The target was a DUF2007 domain-containing protein from Bacteroidota, or possibly one domain of it. The site in question combined a strand and two helical stretches, presenting hydrophobic side chains among charged ones, and the binder was a nanobody. Every structure and every verdict on binding here was computed, and none was measured.

Target sequence: MKKQDLVCVFKGDAFEAEVVKARLESEGILAMIMNHSMSAIFSTYTATTGPICVMVNQQDEQLAKQILEDK

Starting nanobody: QVQLVESGGGLVQPGGSLRLSCAASGFPISRYITGWYRQAPGKQRELVARFAADTPEEYADSVKGRFTISGDNAKNTVYLQMNSLKPEDTAVYYCNAQRLGGVGDPGSESYWGQGTQVTVSS

Numbering runs sequentially along each chain and follows no antibody scheme. In the starting model, binder Ile33 in CDR1 and several CDR2 residues lay against target Phe15 and Val19 on one helix, while binder Arg50 formed salt bridges with target Asp13 and Glu16. CDR3 reached the target strand at Cys8 to Phe10, and both CDR1 and CDR3 met the terminal Lys71.

## Mutant 1

Ala52Leu enlarged a CDR2 residue that rested on target Val19. Relative to the starting design, it lowered predicted affinity. No reliable pose emerged, so the cause was uncertain, but the space against the helix may have been too tight for leucine.

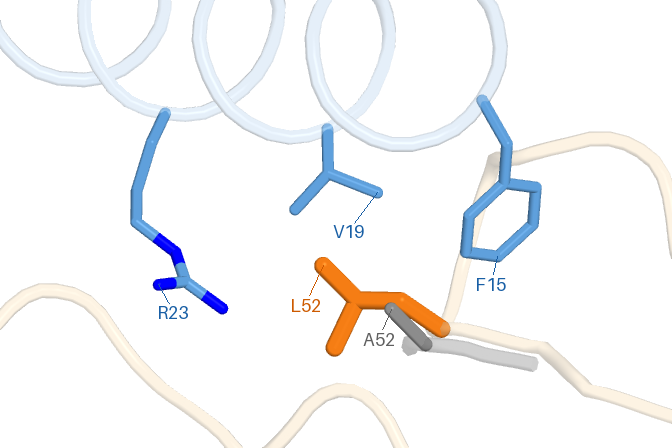
Ala52Leu overlaid on the earlier pose near target Phe15, Val19 and Arg23, with the old side chain gray, the new one orange and target residues blue. In every panel, a dashed line is a polar contact in that particular model; the text counts only contacts that most of the models share.

## Mutant 2

Phe51Arg + Thr55Val changed two CDR2 residues: Phe51 had grazed target Phe15, and Thr55 had sat on Val19. The pair was predicted to strengthen binding and became the current lead. Arg51 remained peripheral, while Val55 covered target Phe15, Glu18 and Val19, and binder Ala52 gained contact with Phe15. Trading a hydroxyl for a methyl plausibly suited this greasy patch, although neither replacement was tested alone.

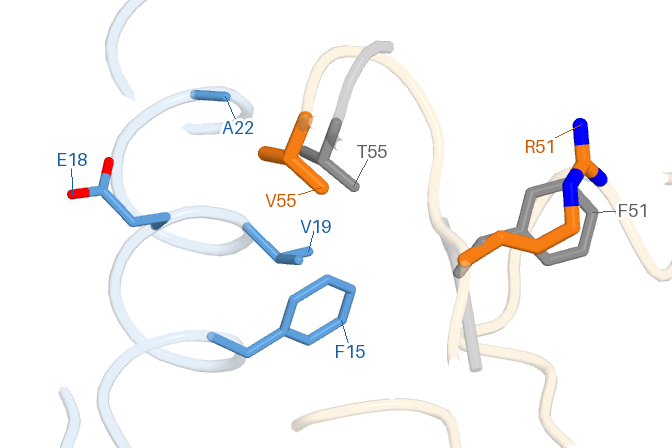
Thr55Val + Phe51Arg with target Phe15, Glu18, Val19 and Ala22.

## Mutant 3

Asp105Ser removed a CDR3 charge that had only brushed target Leu68 and Glu69. In the model it left the interaction essentially alone, and it was not kept. Ser105 just reached Glu69, suggesting that any repulsion between the two acids had cost little.

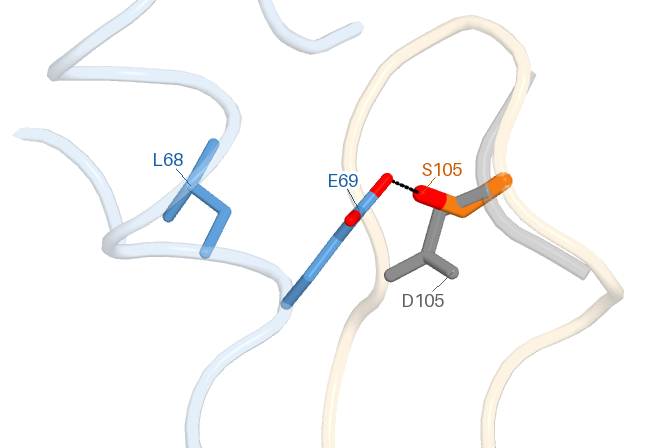
Asp105Ser beside target Leu68 and Glu69.

## Mutant 4

Gly101Tyr put a ring on a CDR3 position that had lightly touched target Phe10 and Leu68. The computed verdict was that it made little difference, and the lead stood. Tyr101 skimmed those residues plus Glu69 and Lys71, apparently without settling against any.

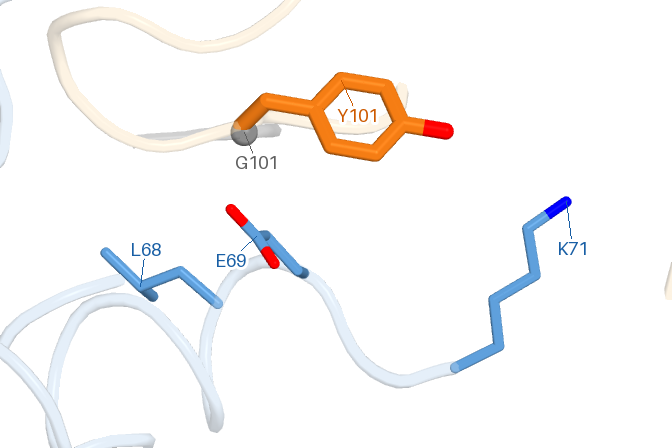
Gly101Tyr with target Leu68, Glu69 and Lys71.

## Mutant 5

Next came Arg31Glu + Arg50Asn + Val103Trp + Asp105Lys. Arg31 had hydrogen-bonded to the backbone of target Lys71, and Arg50 had paired with Asp13 and Glu16 while lying on Phe15. Val103 had packed along Cys8 to Phe10, bonding backbone to backbone with Val9, and Asp105 had been marginal.

Against the current lead, predicted affinity fell sharply, and the mutant was dropped. It could not be placed with confidence. Lost salt bridges and crowding at the strand were both plausible causes, but could not be separated.

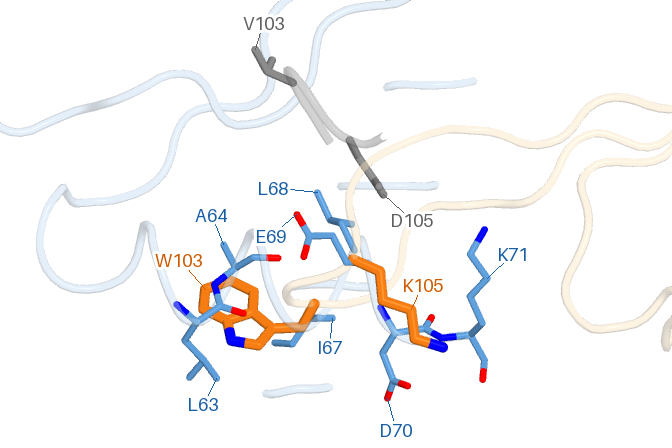
Val103Trp and Asp105Lys overlaid on the earlier pose, near target Leu63, Ala64 and Ile67 through Lys71.

## Mutant 6

Gly101Val + Gly102Pro replaced adjacent CDR3 glycines that had made glancing contact with target Phe10 and Leu68, and in the case of Gly102 with Val9. Binding was predicted to improve, and this became the current lead. Val101 hardly engaged, but Pro102 lay against target Lys65, Leu68 and Glu69, and binder Ile33 picked up Glu16. The proline probably supplied a compact surface for that helix, and losing both glycines may have stiffened the loop.

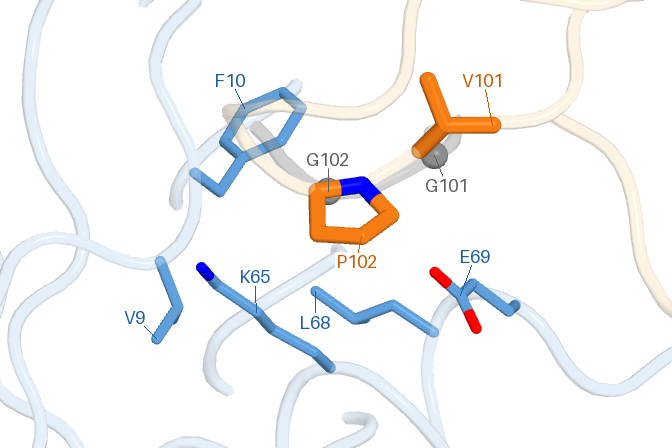
Gly102Pro + Gly101Val with target Val9, Phe10, Lys65, Leu68 and Glu69.

## Mutant 7

Tyr32Ser + Glu58Lys + Arg99Lys + Leu100Asn spanned all three CDRs. Tyr32 had no steady target contact, Glu58 had leaned on target Phe15, Arg99 had bonded to the Glu69 backbone, and Leu100 had nestled among Phe10, Glu16, Val19 and Val20.

The set greatly weakened the modelled interaction and was discarded. Ser32 made no lasting contact and Lys58 still met Phe15, but Lys99 let go, Asn100 retained only Val20, and binder Arg50 lost its bridge to Glu16. A polar amide in a largely hydrophobic hollow was one likely culprit.

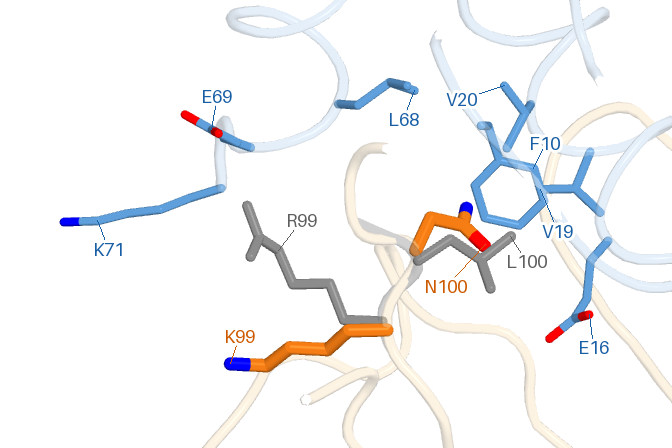
Leu100Asn and Arg99Lys with target Phe10, Glu16, Val19, Val20, Leu68, Glu69 and Lys71.

## Mutant 8

Val103Ile + Asp105Ser altered the valine lying along target Cys8 to Lys11 and the aspartate near Glu69. The calculation judged the pair inconsequential, so it was not adopted. Ile103 kept the same packing and the backbone bond to Val9, as might be expected of another β-branched residue. Ser105 hydrogen-bonded to Glu69 without evident benefit.

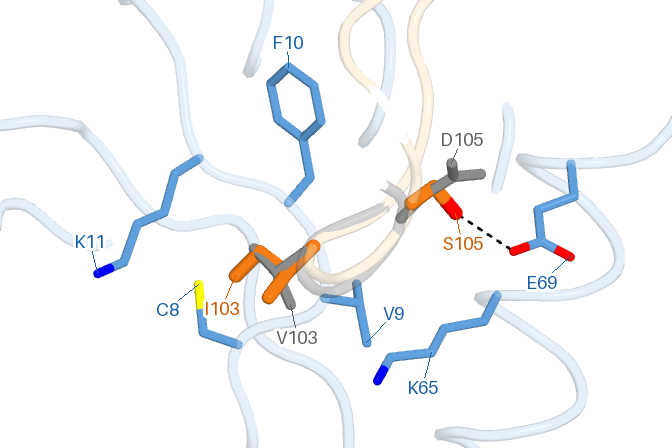
Val103Ile + Asp105Ser with target Cys8 through Lys11, Lys65 and Glu69.

## Mutant 9

Tyr32Trp enlarged a CDR1 aromatic that had no persistent contact with the target. It raised predicted affinity over the current lead and took its place. Trp32 made no steady contact either, though neighboring Arg31 gained a hydrogen bond to the backbone of target Asp70. The effect was presumably indirect, perhaps through the shape of CDR1.

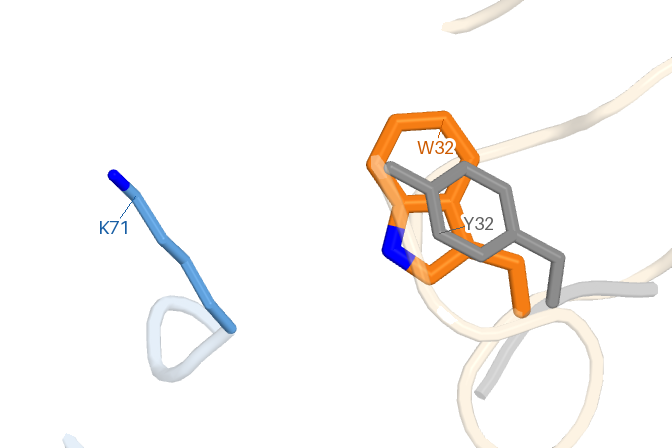
Tyr32Trp shown with target Lys71.

## Mutant 10

In Arg31Glu + Ile33Phe + Arg50Tyr + Gln98Asn, all four positions were at the interface. Arg31 had bonded to target Arg23, Asp70 and Lys71, and Ile33 had covered Phe15, Glu16 and Val19. Arg50 had bridged Asp13 and Glu16, and Gln98 had also bonded to Glu16.

Binding was predicted to be far weaker, and the lead was retained. With no trustworthy pose, I could only suspect that disturbing both polar partners of Glu16 contributed.

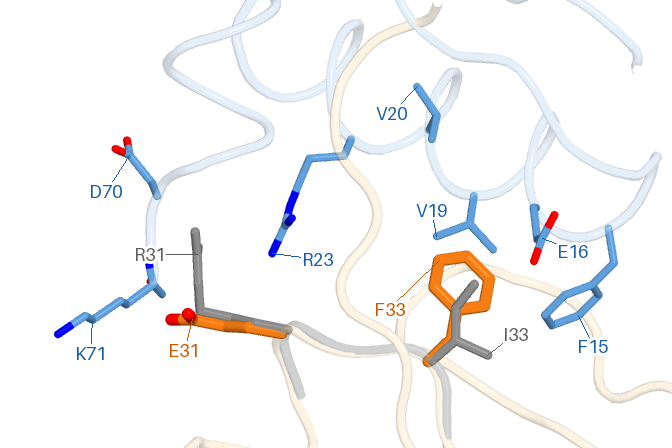
Arg31Glu and Ile33Phe overlaid on the earlier pose, near target Phe15, Glu16, Val19, Val20, Arg23, Asp70 and Lys71.

## Mutant 11

Pro56Val + Val103Phe changed a CDR2 proline at the fringe of target Phe15 and the valine paired with the target strand. The modelled interaction suffered badly, and neither was kept. Val56 packed on Phe15, and binder Arg99 on Lys71. However, Phe103 lost the backbone bond to Val9 and the packing on Phe10 and Lys11, lying instead on Cys8, Val9 and Lys65. Binder Ile33 and Ala52 also shed contacts with the helix. The ring may have pried the loop off the strand and shifted the whole binder.

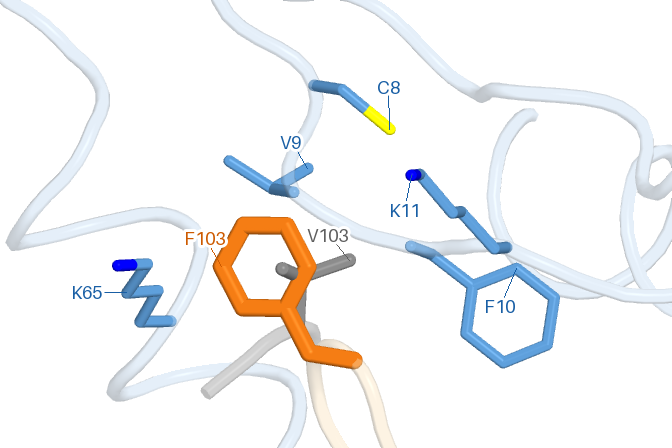
Val103Phe with target Cys8 through Lys11 and Lys65.

## Mutant 12

The next set was Arg31Thr + Pro56Ala + Gln98Tyr + Gly107Asp. Arg31 had held the target's last two residues but placed its charge near Arg23. Pro56 had grazed Phe15, Gln98 had bonded to Glu16, and Gly107 had no steady contact.

The computed verdict was favorable, making this the current lead. Thr31 kept a backbone bond to Arg23 and packing on Lys71 without the like charge. Ala56 settled on Phe15, Tyr98 both bonded to and packed on Glu16, and Asp107 stayed clear. Binder Arg99 gained a bond to the Lys71 backbone and Asp105 packed on Glu69, while Ile33 and Ala52 gave up some helix contacts. Charge relief and the added packing could each have helped.

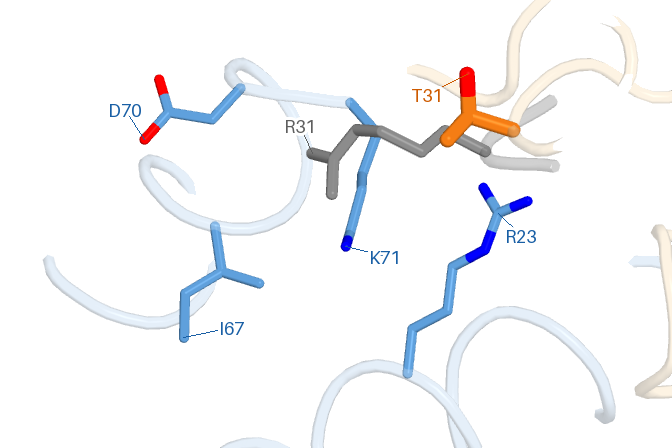
Arg31Thr with target Arg23, Ile67, Asp70 and Lys71.

## Mutant 13

Leu100Asn, now alone, replaced the leucine set among target Phe10, Glu16, Val19 and Val20. Predicted affinity dropped far below that of the current lead, which stayed. Asn100 lost Val19, the hydrogen bonds from binder Thr31 to Arg23 and from Arg99 to Lys71 disappeared, and Asp105 stopped packing on Glu69. Since the two side chains are similar in size, hydrophobicity seemed to be what mattered. This replacement might also have accounted for much of the loss in mutant 7.

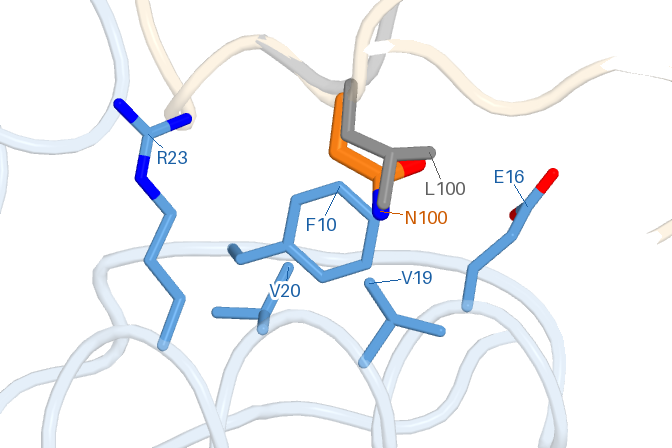
Leu100Asn among target Phe10, Glu16, Val19, Val20 and Arg23.

## Mutant 14

Ile33His + Ala52Gln + Glu58Asp + Pro102Thr changed four packing residues. Ile33 and Glu58 had touched target Phe15, Ala52 had touched Val19, and Pro102 had rested on Lys65, Leu68 and Glu69. Binding was predicted to weaken severely, so the set was abandoned. No dependable pose was found. Added polarity on hydrophobic surfaces was a reasonable suspect, as was bulk at position 52, given the earlier leucine.

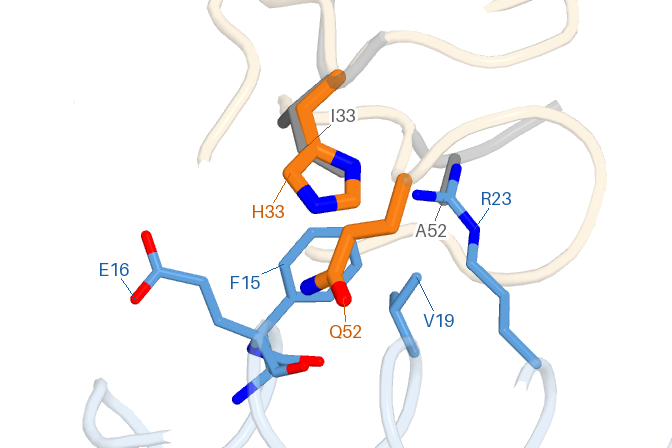
Ala52Gln and Ile33His overlaid on the earlier pose, near target Phe15, Glu16, Val19 and Arg23.

## Mutant 15

Thr31Leu + Ala53Leu + Val101Leu + Ser108Glu involved one firm contact, that of Thr31 with target Arg23 and Lys71. Val101 had only brushed Phe10, and the other two had no steady partners. The modelled interaction was much weaker, and the lead was unchanged. Leu31 merely skimmed Arg23 and Asp70, Leu101 stayed marginal, and Leu53 and Glu108 remained unengaged. Binder Asp105 lost its packing on Glu69, though Ile33 regained Val19. Leucine may have suited the polar surroundings of position 31 poorly, but the contacts did not fully explain so large a drop.

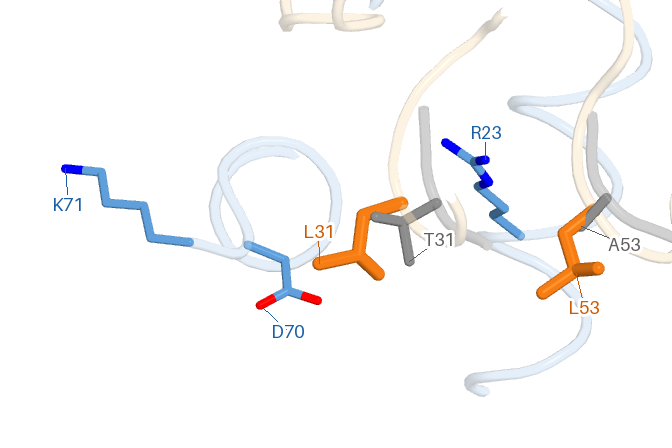
Thr31Leu and Ala53Leu with target Arg23, Asp70 and Lys71.

## Mutant 16

Ile33Val + Val103Thr trimmed the isoleucine on target Phe15 and added a hydroxyl to the position that lay along Val9 to Lys11 and bonded through its backbone to Val9 and Lys65. The computed effect was negligible, and the pair was not carried forward. Val33 barely reached Phe15. Thr103 preserved both backbone bonds and added hydrogen bonds to the backbone of Cys8 and Val9. Either both replacements were neutral or they offset each other.

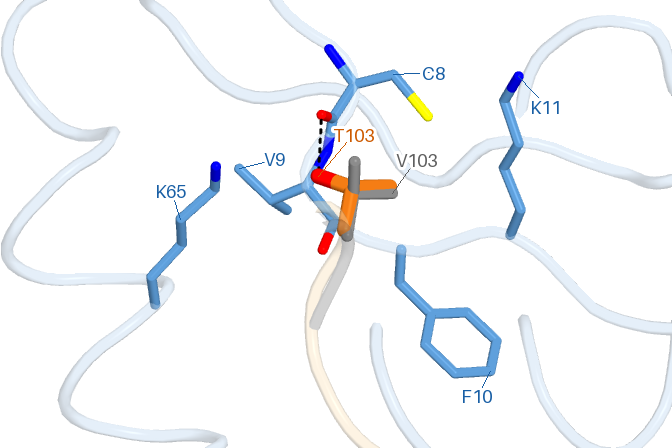
Val103Thr with target Cys8 through Lys11 and Lys65.

## Mutant 17

Ser30Arg + Arg50Glu + Arg51Lys + Val55Glu changed two peripheral residues, Ser30 near target Arg23 and Arg51 near Phe15. It also replaced Arg50, the partner of Asp13 and Glu16, and Val55, which sat on Val19. Predicted affinity fell steeply from the current lead, and the mutant was set aside. Its pose was unresolved, but Glu50 would probably have faced two acids, and Glu55 would have brought charge onto a hydrophobic patch.

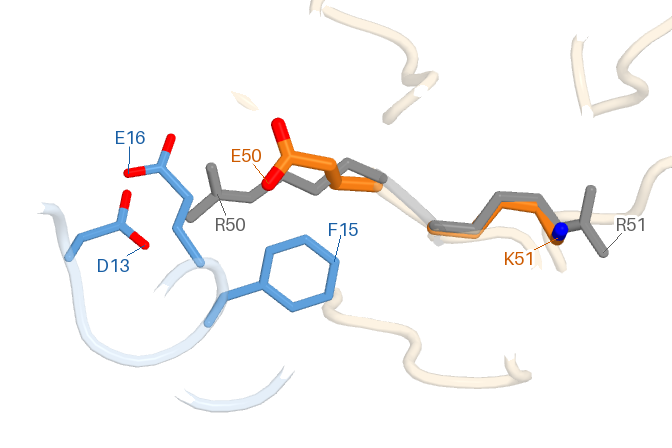
Arg50Glu and Arg51Lys overlaid on the earlier pose, near target Asp13, Phe15 and Glu16.

## What the target wanted

The best design was mutant 12, which had a confidently modelled interface and was predicted to bind far better than the start. It carried Arg31Thr + Tyr32Trp + Phe51Arg + Thr55Val + Pro56Ala + Gln98Tyr + Gly101Val + Gly102Pro + Gly107Asp.

Final nanobody: QVQLVESGGGLVQPGGSLRLSCAASGFPISTWITGWYRQAPGKQRELVARRAADVAEEYADSVKGRFTISGDNAKNTVYLQMNSLKPEDTAVYYCNAYRLVPVGDPDSESYWGQGTQVTVSS

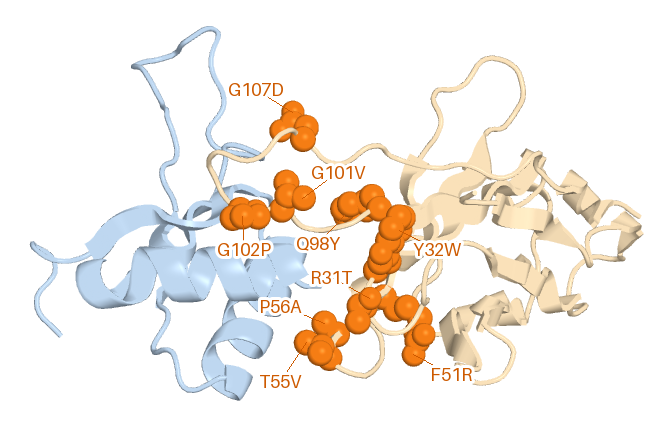
The final complex, with the target pale blue, the binder pale orange and side chains that differ from the start as orange spheres.

The predictions favored a hydrophobic side chain at binder position 100, where leucine sat among target Phe10, Val19 and Val20. They favored compact nonpolar residues over Phe15 and Val19, supplied by binder Ile33, Ala52, Val55 and Ala56. At position 103, the β-branched valine, isoleucine and threonine all preserved backbone pairing with target Val9, and next door Pro102 fitted against the helix bearing Leu68.

Among polar contacts, the preferred design kept binder Arg50 facing target Asp13 and Glu16, Tyr98 on Glu16, and Arg99 on the backbone of Glu69 and Lys71. It had a small, uncharged Thr31 beside target Arg23, and Trp32 appeared to help indirectly. Positions 101 and 105 tolerated some variation.

The clearest things to avoid, by these predictions, were a polar residue such as asparagine at 100 and extra bulk at 52. Aromatic rings at 103 and any loss of Arg50 also accompanied large predicted drops, though only in combination with other replacements.